# Reshaping a nanobody against a ketosteroid isomerase-like protein

The target was a ketosteroid isomerase-like protein from Actinomycetes: MSATPATSATSFTVPFDPERPDLTADTDIQNEIFIQVFNSGDGELFNRLYLDDSISNFSGEPLTGAARLAFFKEFLASKPTLEARVTHSYVAGDVALIGVEYAIDSTGPDGEPVRLEGVCTDVLRKTEDGRWLMAIDRPVAATGLVADQ

The starting nanobody, numbered sequentially like the target, was: QVQLQESGGGLVQAGGSLRLSCAASGGSLSRYAMAWFRQAPGKAREFAAGINAFGSITDYEDSVKGRFTISRDNAKNTMYLQMNSLKPEDTAVYYCAAGRPKGLGVYRSEDDYDYWGKGTQVTVSS

The two are predicted to dock like this:
């Protein structure tokens, strides 16, 4: 078994192998791994939850490859906090489609809290070696549902 | 509706500094991505600097990088642009813009912004 995740995961509630992560098809485990890695602020580790050919729309633009990694590193370096709840899940063979309600909290440069909420559609794909990784994410901020009135 | 008002523009000699402010009324900026655009004489309006809703990511057009600093103060409902080492080519009308974020990054397109100020003139003389 991996000794490295146990050493690193003294800060992680749900253990996983950080060199070869597996989100699994179990949405409770999957969600907890995603949240705890997001909340670690480690953009390189977070990027390993994604397939090499995956597309992330977290920035509001479809990012791949090096641009995706660079965005994750820059954004997560500020240590934002994610809360997420799976609302629905469909698994068909090696593909999973997951609906998520999320909230992201951070502290602005003036020390004031900022919170953004929304829904995300996530697509995971099972690799040849049996690991589940993110293939596409598409968060949508809850505009019009959260009053700026 | 959020309403935006720029201030702090003026005439300055090359090498000087100005600080632009963008004050909001009619709503809080805390949930908006924000940016400064500028329009030089005879040119299209272009992105100069942007900041995401959290204030954690900033982005700059190449010609201003290292000289301009965008910031926001959500408690004062205000965004700023600190402009140092000004050059005559920085002469432009500067517009602040705010938009509901479609994600967590910074956006460079005018189409990503819903609310605009009326602009403030910055003139840099040699």
């Amino acid at each position: 078994m991996s000794a490295t995740p146990a050493t690193s995961a003294t800060s992680f509630t749900v253990p996983f192998d950080p060199e070869r992560p597996d989100l699994t098809a179990d949405t409770d485990i999957q969600n907890e791994i995603f949240i705890q890695v997001f909340n670690s602020g480690d953009g390189e580790l977070f990027n390993r939850l994604y397939l090499d050919d995956s597309i992330s729309n977290f920035s509001g633009e479809p990012l791949t490859g090096a641009a995706r990694l660079a965005f994750f590193k820059e954004f997560l370096a500020s240590k934002p906090t994610l809360e997420a709840r799976v609302t629905h899940s469909y698994v068909a063979g090696d593909v999973a489609l997951i609906g998520v309600e999320y909230a992201i909290d951070s502290t602005g440069p003036d020390g004031e809290p900022v919170r953004l909420e929304g829904v995300c559609t996530d697509v995971l794909r099972k690799t040849e070696d049996g690991r589940w990784l993110m293939a596409i994410d598409r968060p949508v901020a809850a505009t019009g549902l959260v009053a700026d009135q | 509706q959020v309403q935006l008002q720029e201030s702090g523009g003026g005439l300055v000699q090359a090498g000087g500094s100005l600080r632009l402010s963008c004050a909001a009324s009619g709503g809080s900026l805390s949930r908006y991505a924000m940016a400064w655009f500028r329009q030089a004489p005879g040119k299209a309006r272009e992105f100069a600097a942007g900041i995401n809703a959290f204030g954690s990511i900033t982005d700059y057009e190449d010609s201003v990088k290292g000289r301009f600093t965008i910031s926001r103060d959500n408690a004062k409902n205000t965004m700023y642009l600190q402009m140092n080492s000004l050059k005559p080519e920085d002469t432009a009308v500067y517009y602040c813009a705010a938009g509901r974020p479609k994600g967590l990054g910074v956006y460079r397109s005018e189409d990503d912004y819903d609310y605009w100020g009326k602009g403030t003139q910055v003139t840099v003389s040699s």

Every structure, and every verdict on whether binding rose, fell or held, was computed rather than measured.

## 1. Ser56 to Asn and Leu104 to Val

Together, these mutations were predicted to make the nanobody bind better. In CDR2, Ser56 had only grazed the target's helical Phe75 and Ser78, whereas the longer Asn hydrogen-bonded to Ser78 and the Phe75 backbone. In CDR3, Val104 stayed against target Phe58 and Phe75, trading Ile104 for Phe71. The binder's Tyr107 lost its hydrogen bond to target Ser59. We cannot divide the credit, and both mutations were carried forward.

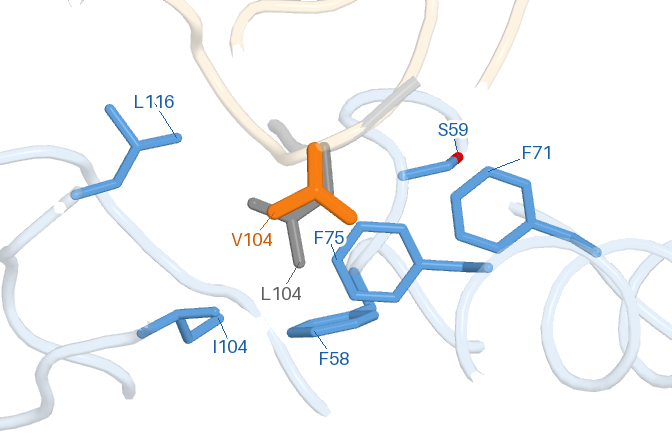
Leu104 to Val near target Phe58, Phe71 and Phe75, with the old side chain gray, the new one orange and target residues blue. Throughout, dashed lines are the polar contacts of just the one model drawn; the text counts only contacts that most of the models share.

## 2. Gly105 to Leu

This mutation was predicted to be strongly unfavorable. Gly105, in CDR3, had made a backbone hydrogen bond with target Ser59, and with Leu the complex could not be modelled reliably. So close an approach probably left little room for a side chain. Gly stayed.

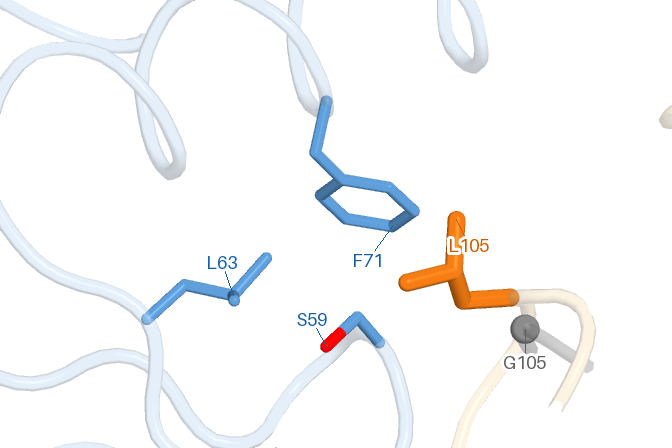
Gly105 to Leu near target Ser59, Leu63 and Phe71.

## 3. Asn56 to His and Tyr107 to Gln

This candidate's predicted binding was about on par with the best design so far. His56 gave up Asn's hydrogen bonds, while Gln107, in CDR3, left target Gly60 and merely brushed Glu61. The contacts don't explain why these losses cost so little. Neither mutation was kept.

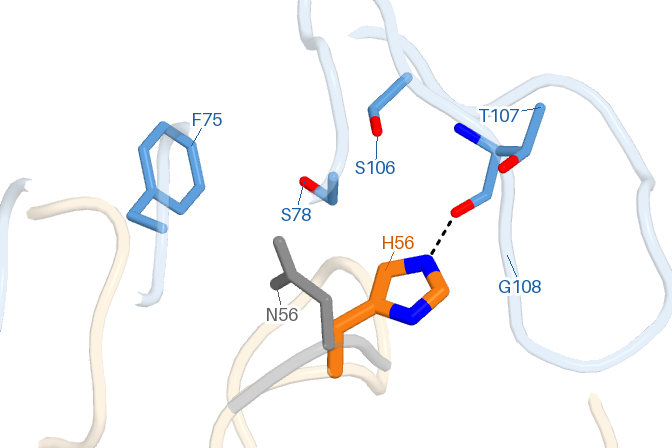
Asn56 to His near target Phe75, Ser78 and Ser106.

## 4. Ser30 to His and Val104 to Glu

With these changes, the modelled hold on the target became much looser, and no dependable complex emerged. Ser30, in CDR1, had hardly reached target Val114, while Val104 had sat among phenylalanines. Burying a charge there would be costly, but His30 may also have contributed. Both were dropped.

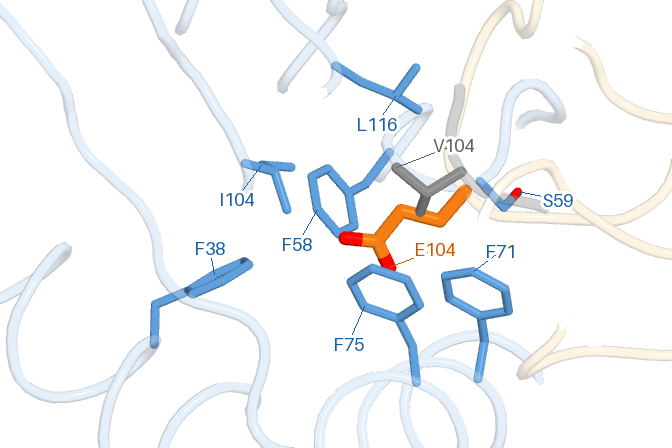
Val104 to Glu, laid onto the earlier design's pose, near target Phe58, Phe71 and Phe75.

## 5. Tyr107 to Phe

By the model's reckoning, this candidate bound about as well as the best design so far. Phe rested against target Gly60 just as Tyr had, suggesting that the hydroxyl added little at this stage. Tyr remained.

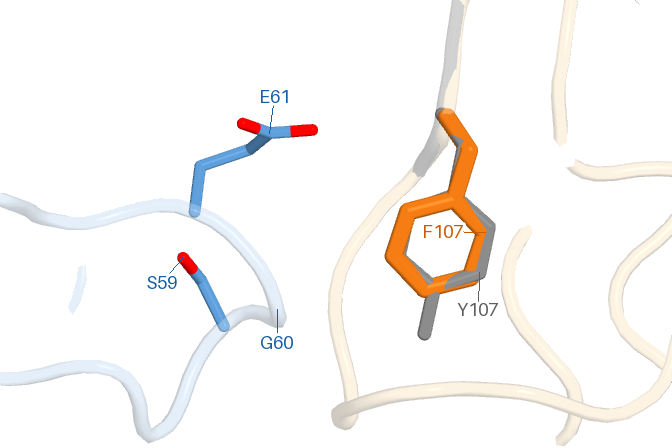
Tyr107 to Phe beside target Ser59, Gly60 and Glu61.

## 6. Arg31 to Tyr

Predicted affinity worsened sharply with this mutation. Arg31, in CDR1, had skimmed target Arg115 and Leu116, and Tyr settled against Thr143 and Gly144 instead. Meanwhile, the binder's Ala75 lost its backbone hydrogen bond to target Asp110, and its Arg100 left Thr143. Accommodating the ring may have shifted the binder. Arg stayed.

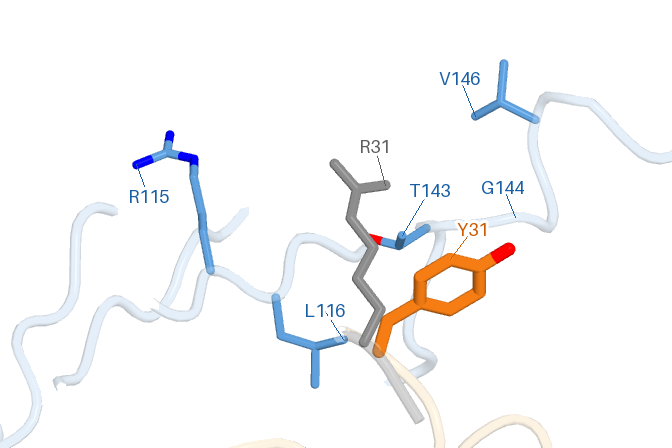
Arg31 to Tyr near target Arg115, Leu116, Thr143 and Gly144.

## 7. Gly103 to Asn

This CDR3 mutation was predicted to make the nanobody bind better. Gly had made only faint contact with the target's Phe58–Gly60 loop. Asn, whose amide can donate and accept hydrogen bonds, bonded to target Tyr102 and the Phe58 backbone and leaned on Pro139.

The neighbors adjusted too. The binder's Val104 lost its backbone bond to Phe58, but its Lys102 gained one with target Ala141, and its Tyr107 regained the bond to Ser59. This wider network plausibly explained the gain, and Asn103 was carried forward.

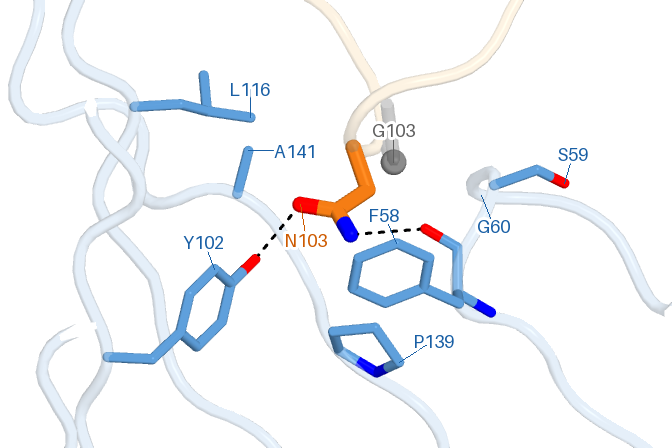
Gly103 to Asn near target Phe58, Tyr102 and Pro139.

## 8. Gly105 to Tyr

The predicted effect was again strongly unfavorable. As with Leu, no trustworthy complex replaced the one in which Gly bonded to target Ser59. Aliphatic and aromatic side chains had now fared alike, pointing to limited space or a backbone shape that suits glycine. Gly stayed.

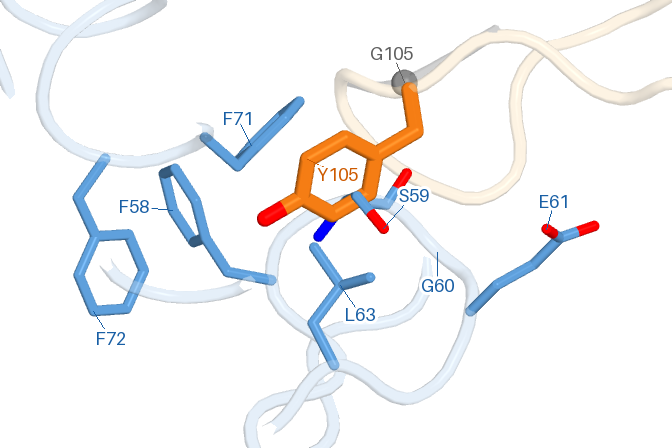
Gly105 to Tyr, laid onto the earlier design's pose, near target Ser59, Leu63 and Phe71.

## 9. Ile57 to Val

This candidate was predicted to outperform the best design so far. Val, one carbon smaller, met the same helical target residues as Ile: Phe71, Glu74 and Phe75. Nearby in CDR2, the Thr58 backbone gained a hydrogen bond to target Glu74, and Phe54 reached target Asp105. Trimming the side chain perhaps let the loop settle closer. Val57 was carried forward.

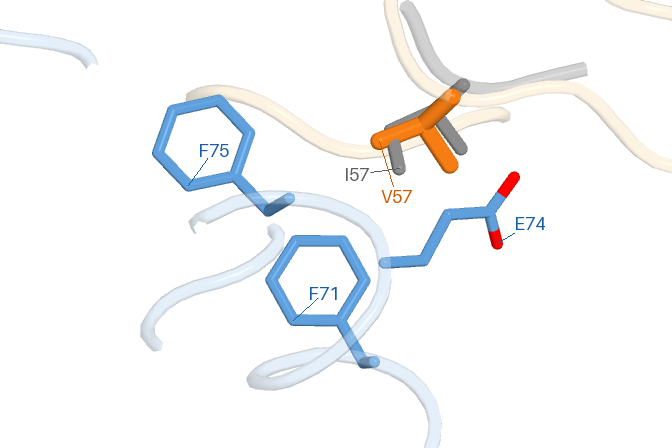
Ile57 to Val against target Phe71, Glu74 and Phe75.

## 10. Ser30 to Trp

This change left the modelled grip much looser. For all its bulk, Trp only grazed target Val114, as Ser had, and the binder's Phe54 lost touch with target Asp105. Those small differences don't account for so large a drop. Ser stayed.

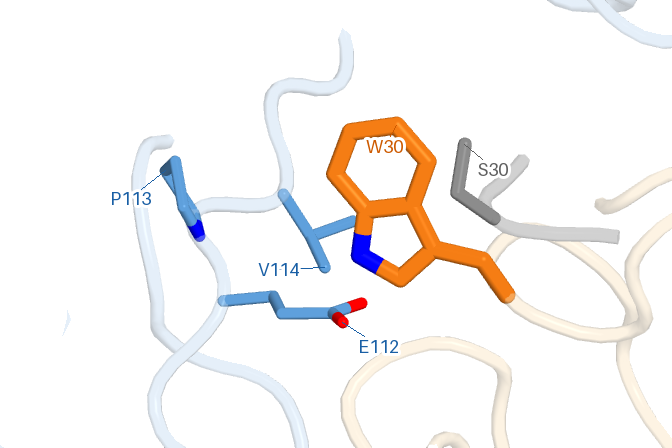
Ser30 to Trp near target Glu112, Pro113 and Val114.

## 11. Val57 to Thr

The model judged this candidate a far weaker binder than the best design so far. Thr kept target Glu74 but lost Phe71 and Phe75, and the binder's Asn56 lost its bond to the Phe75 backbone. Thr is shaped like Val, with a hydroxyl replacing a methyl, so polarity was the likely problem beside these rings. Val stayed.

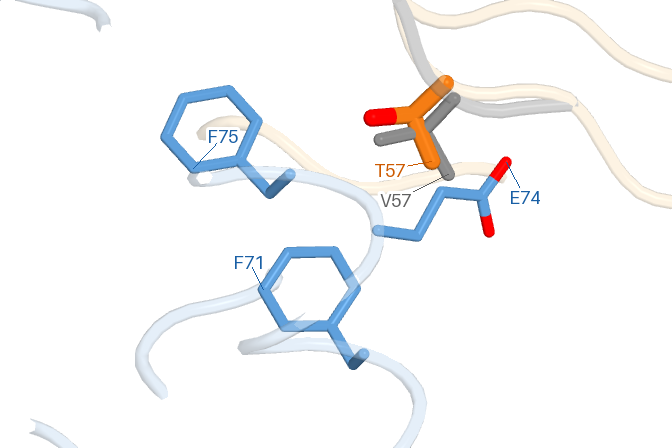
Val57 to Thr near target Phe71, Glu74 and Phe75.

## 12. Tyr107 to Lys

Computed affinity fell steeply here. Tyr had bonded to the target's Ser59 backbone and lain against Gly60 and Glu61, whereas Lys bonded only to the Gly60 backbone. You might expect Glu61 to welcome another positive charge, yet the binder's Lys102 lost its salt bridge to it. Since Phe and Gln had been tolerated in an earlier design, the charge may have been to blame. Tyr stayed.

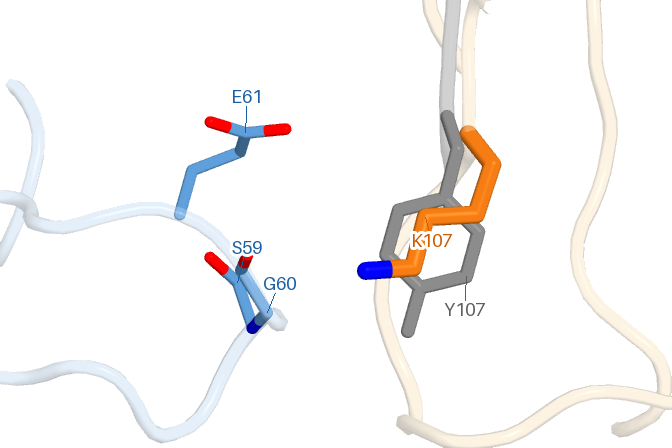
Tyr107 to Lys beside target Ser59, Gly60 and Glu61.

## 13. Arg31 to Met

This mutation was predicted to make the nanobody bind much worse. Met exchanged Arg's glancing contacts for a firmer one with target Val114, but the binder's Phe54 left target Asp105 and its Lys102 fitted less closely against Glu61. As with Tyr, a local gain came with losses elsewhere, perhaps because Arg helped position the binder. Arg stayed.

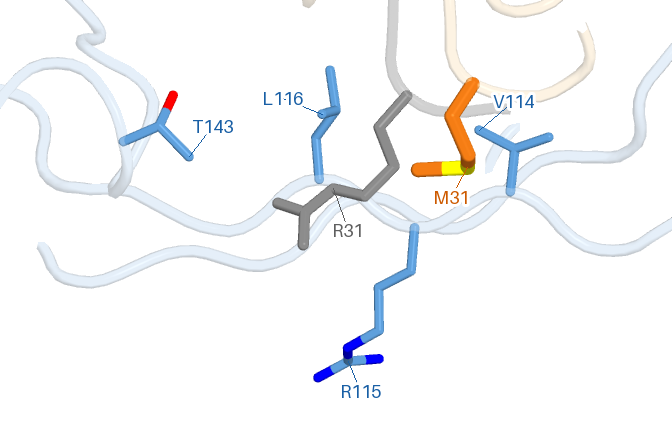
Arg31 to Met near target Val114, Arg115 and Leu116.

## 14. Asp112 to Ala

The prediction for this mutation was strongly unfavorable, with no reliable bound structure. Asp112, in CDR3, had sat near the target's likewise negative Glu61, so relieving that repulsion might have helped. The contacts don't explain the result, though Asp may have supported the loop's shape. It stayed.

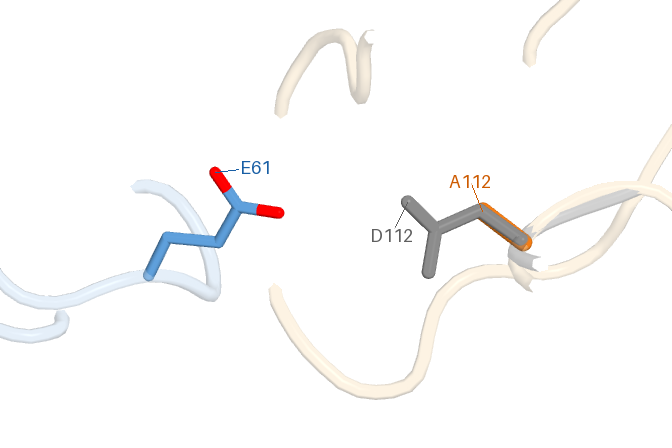
Asp112 to Ala, laid onto the earlier design's pose, near target Glu61.

## 15. Gly55 to Pro and Asn103 to Tyr

This candidate was predicted to perform far worse than the best design so far, and could not be placed with confidence. Gly55, in CDR2, had just brushed target Pro109, while Asn103 had bonded to target Phe58 and Tyr102. Pro could have strained its loop, or Tyr could have overfilled Asn's site. Neither was kept.

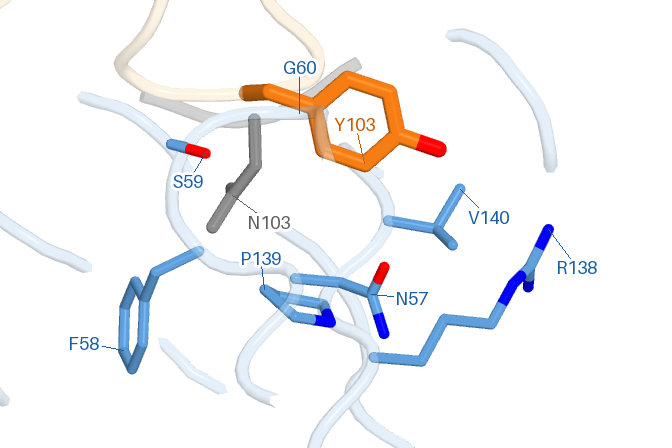
Asn103 to Tyr near target Phe58, Ser59 and Pro139.

## What this target wants

The best design was candidate 9, carrying Asn56, Val57, Asn103 and Val104, and it was predicted with a confident interface to bind far better than the start: QVQLQESGGGLVQAGGSLRLSCAASGGSLSRYAMAWFRQAPGKAREFAAGINAFGNVTDYEDSVKGRFTISRDNAKNTMYLQMNSLKPEDTAVYYCAAGRPKNVGVYRSEDDYDYWGKGTQVTVSS

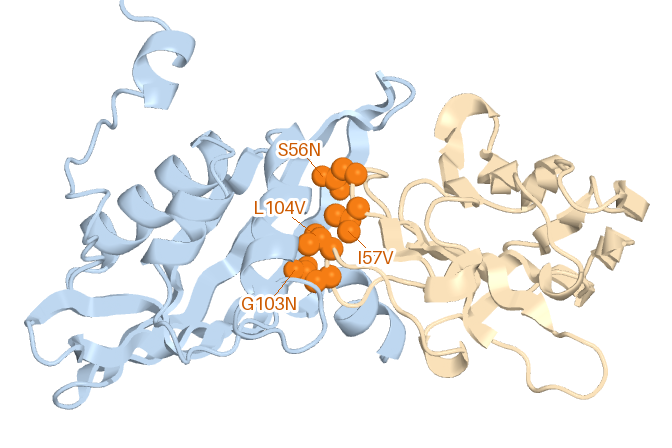
The final complex, with the target pale blue, the binder pale orange and side chains that differ from the start as orange spheres.

The predictions favor compact hydrophobic side chains against the target's phenylalanines: Val at binder position 57 and, with less direct evidence, at 104. Beside them, the binder's Phe54, never varied, covered target Phe75, Ile104, Val114 and Leu116. They also favor Asn at 103, bonding to target Phe58 and Tyr102. Asn56 suited the helix, although His was tolerated in a paired change.

Along the target's Ser59–Glu61 loop, they favor Gly at binder position 105, an uncharged residue such as Tyr at 107, and an intact salt bridge from Lys102. The framework's Asn74 and Ala75 added backbone bonds to target Asp110.

They argue against bulk at 105, polarity at 57, positive charge at 107 and probably negative charge at 104. Finally, they favor leaving the binder's Ser30, Arg31 and Asp112 alone, since every replacement tried fared far worse despite how little these residues seemed to offer the target.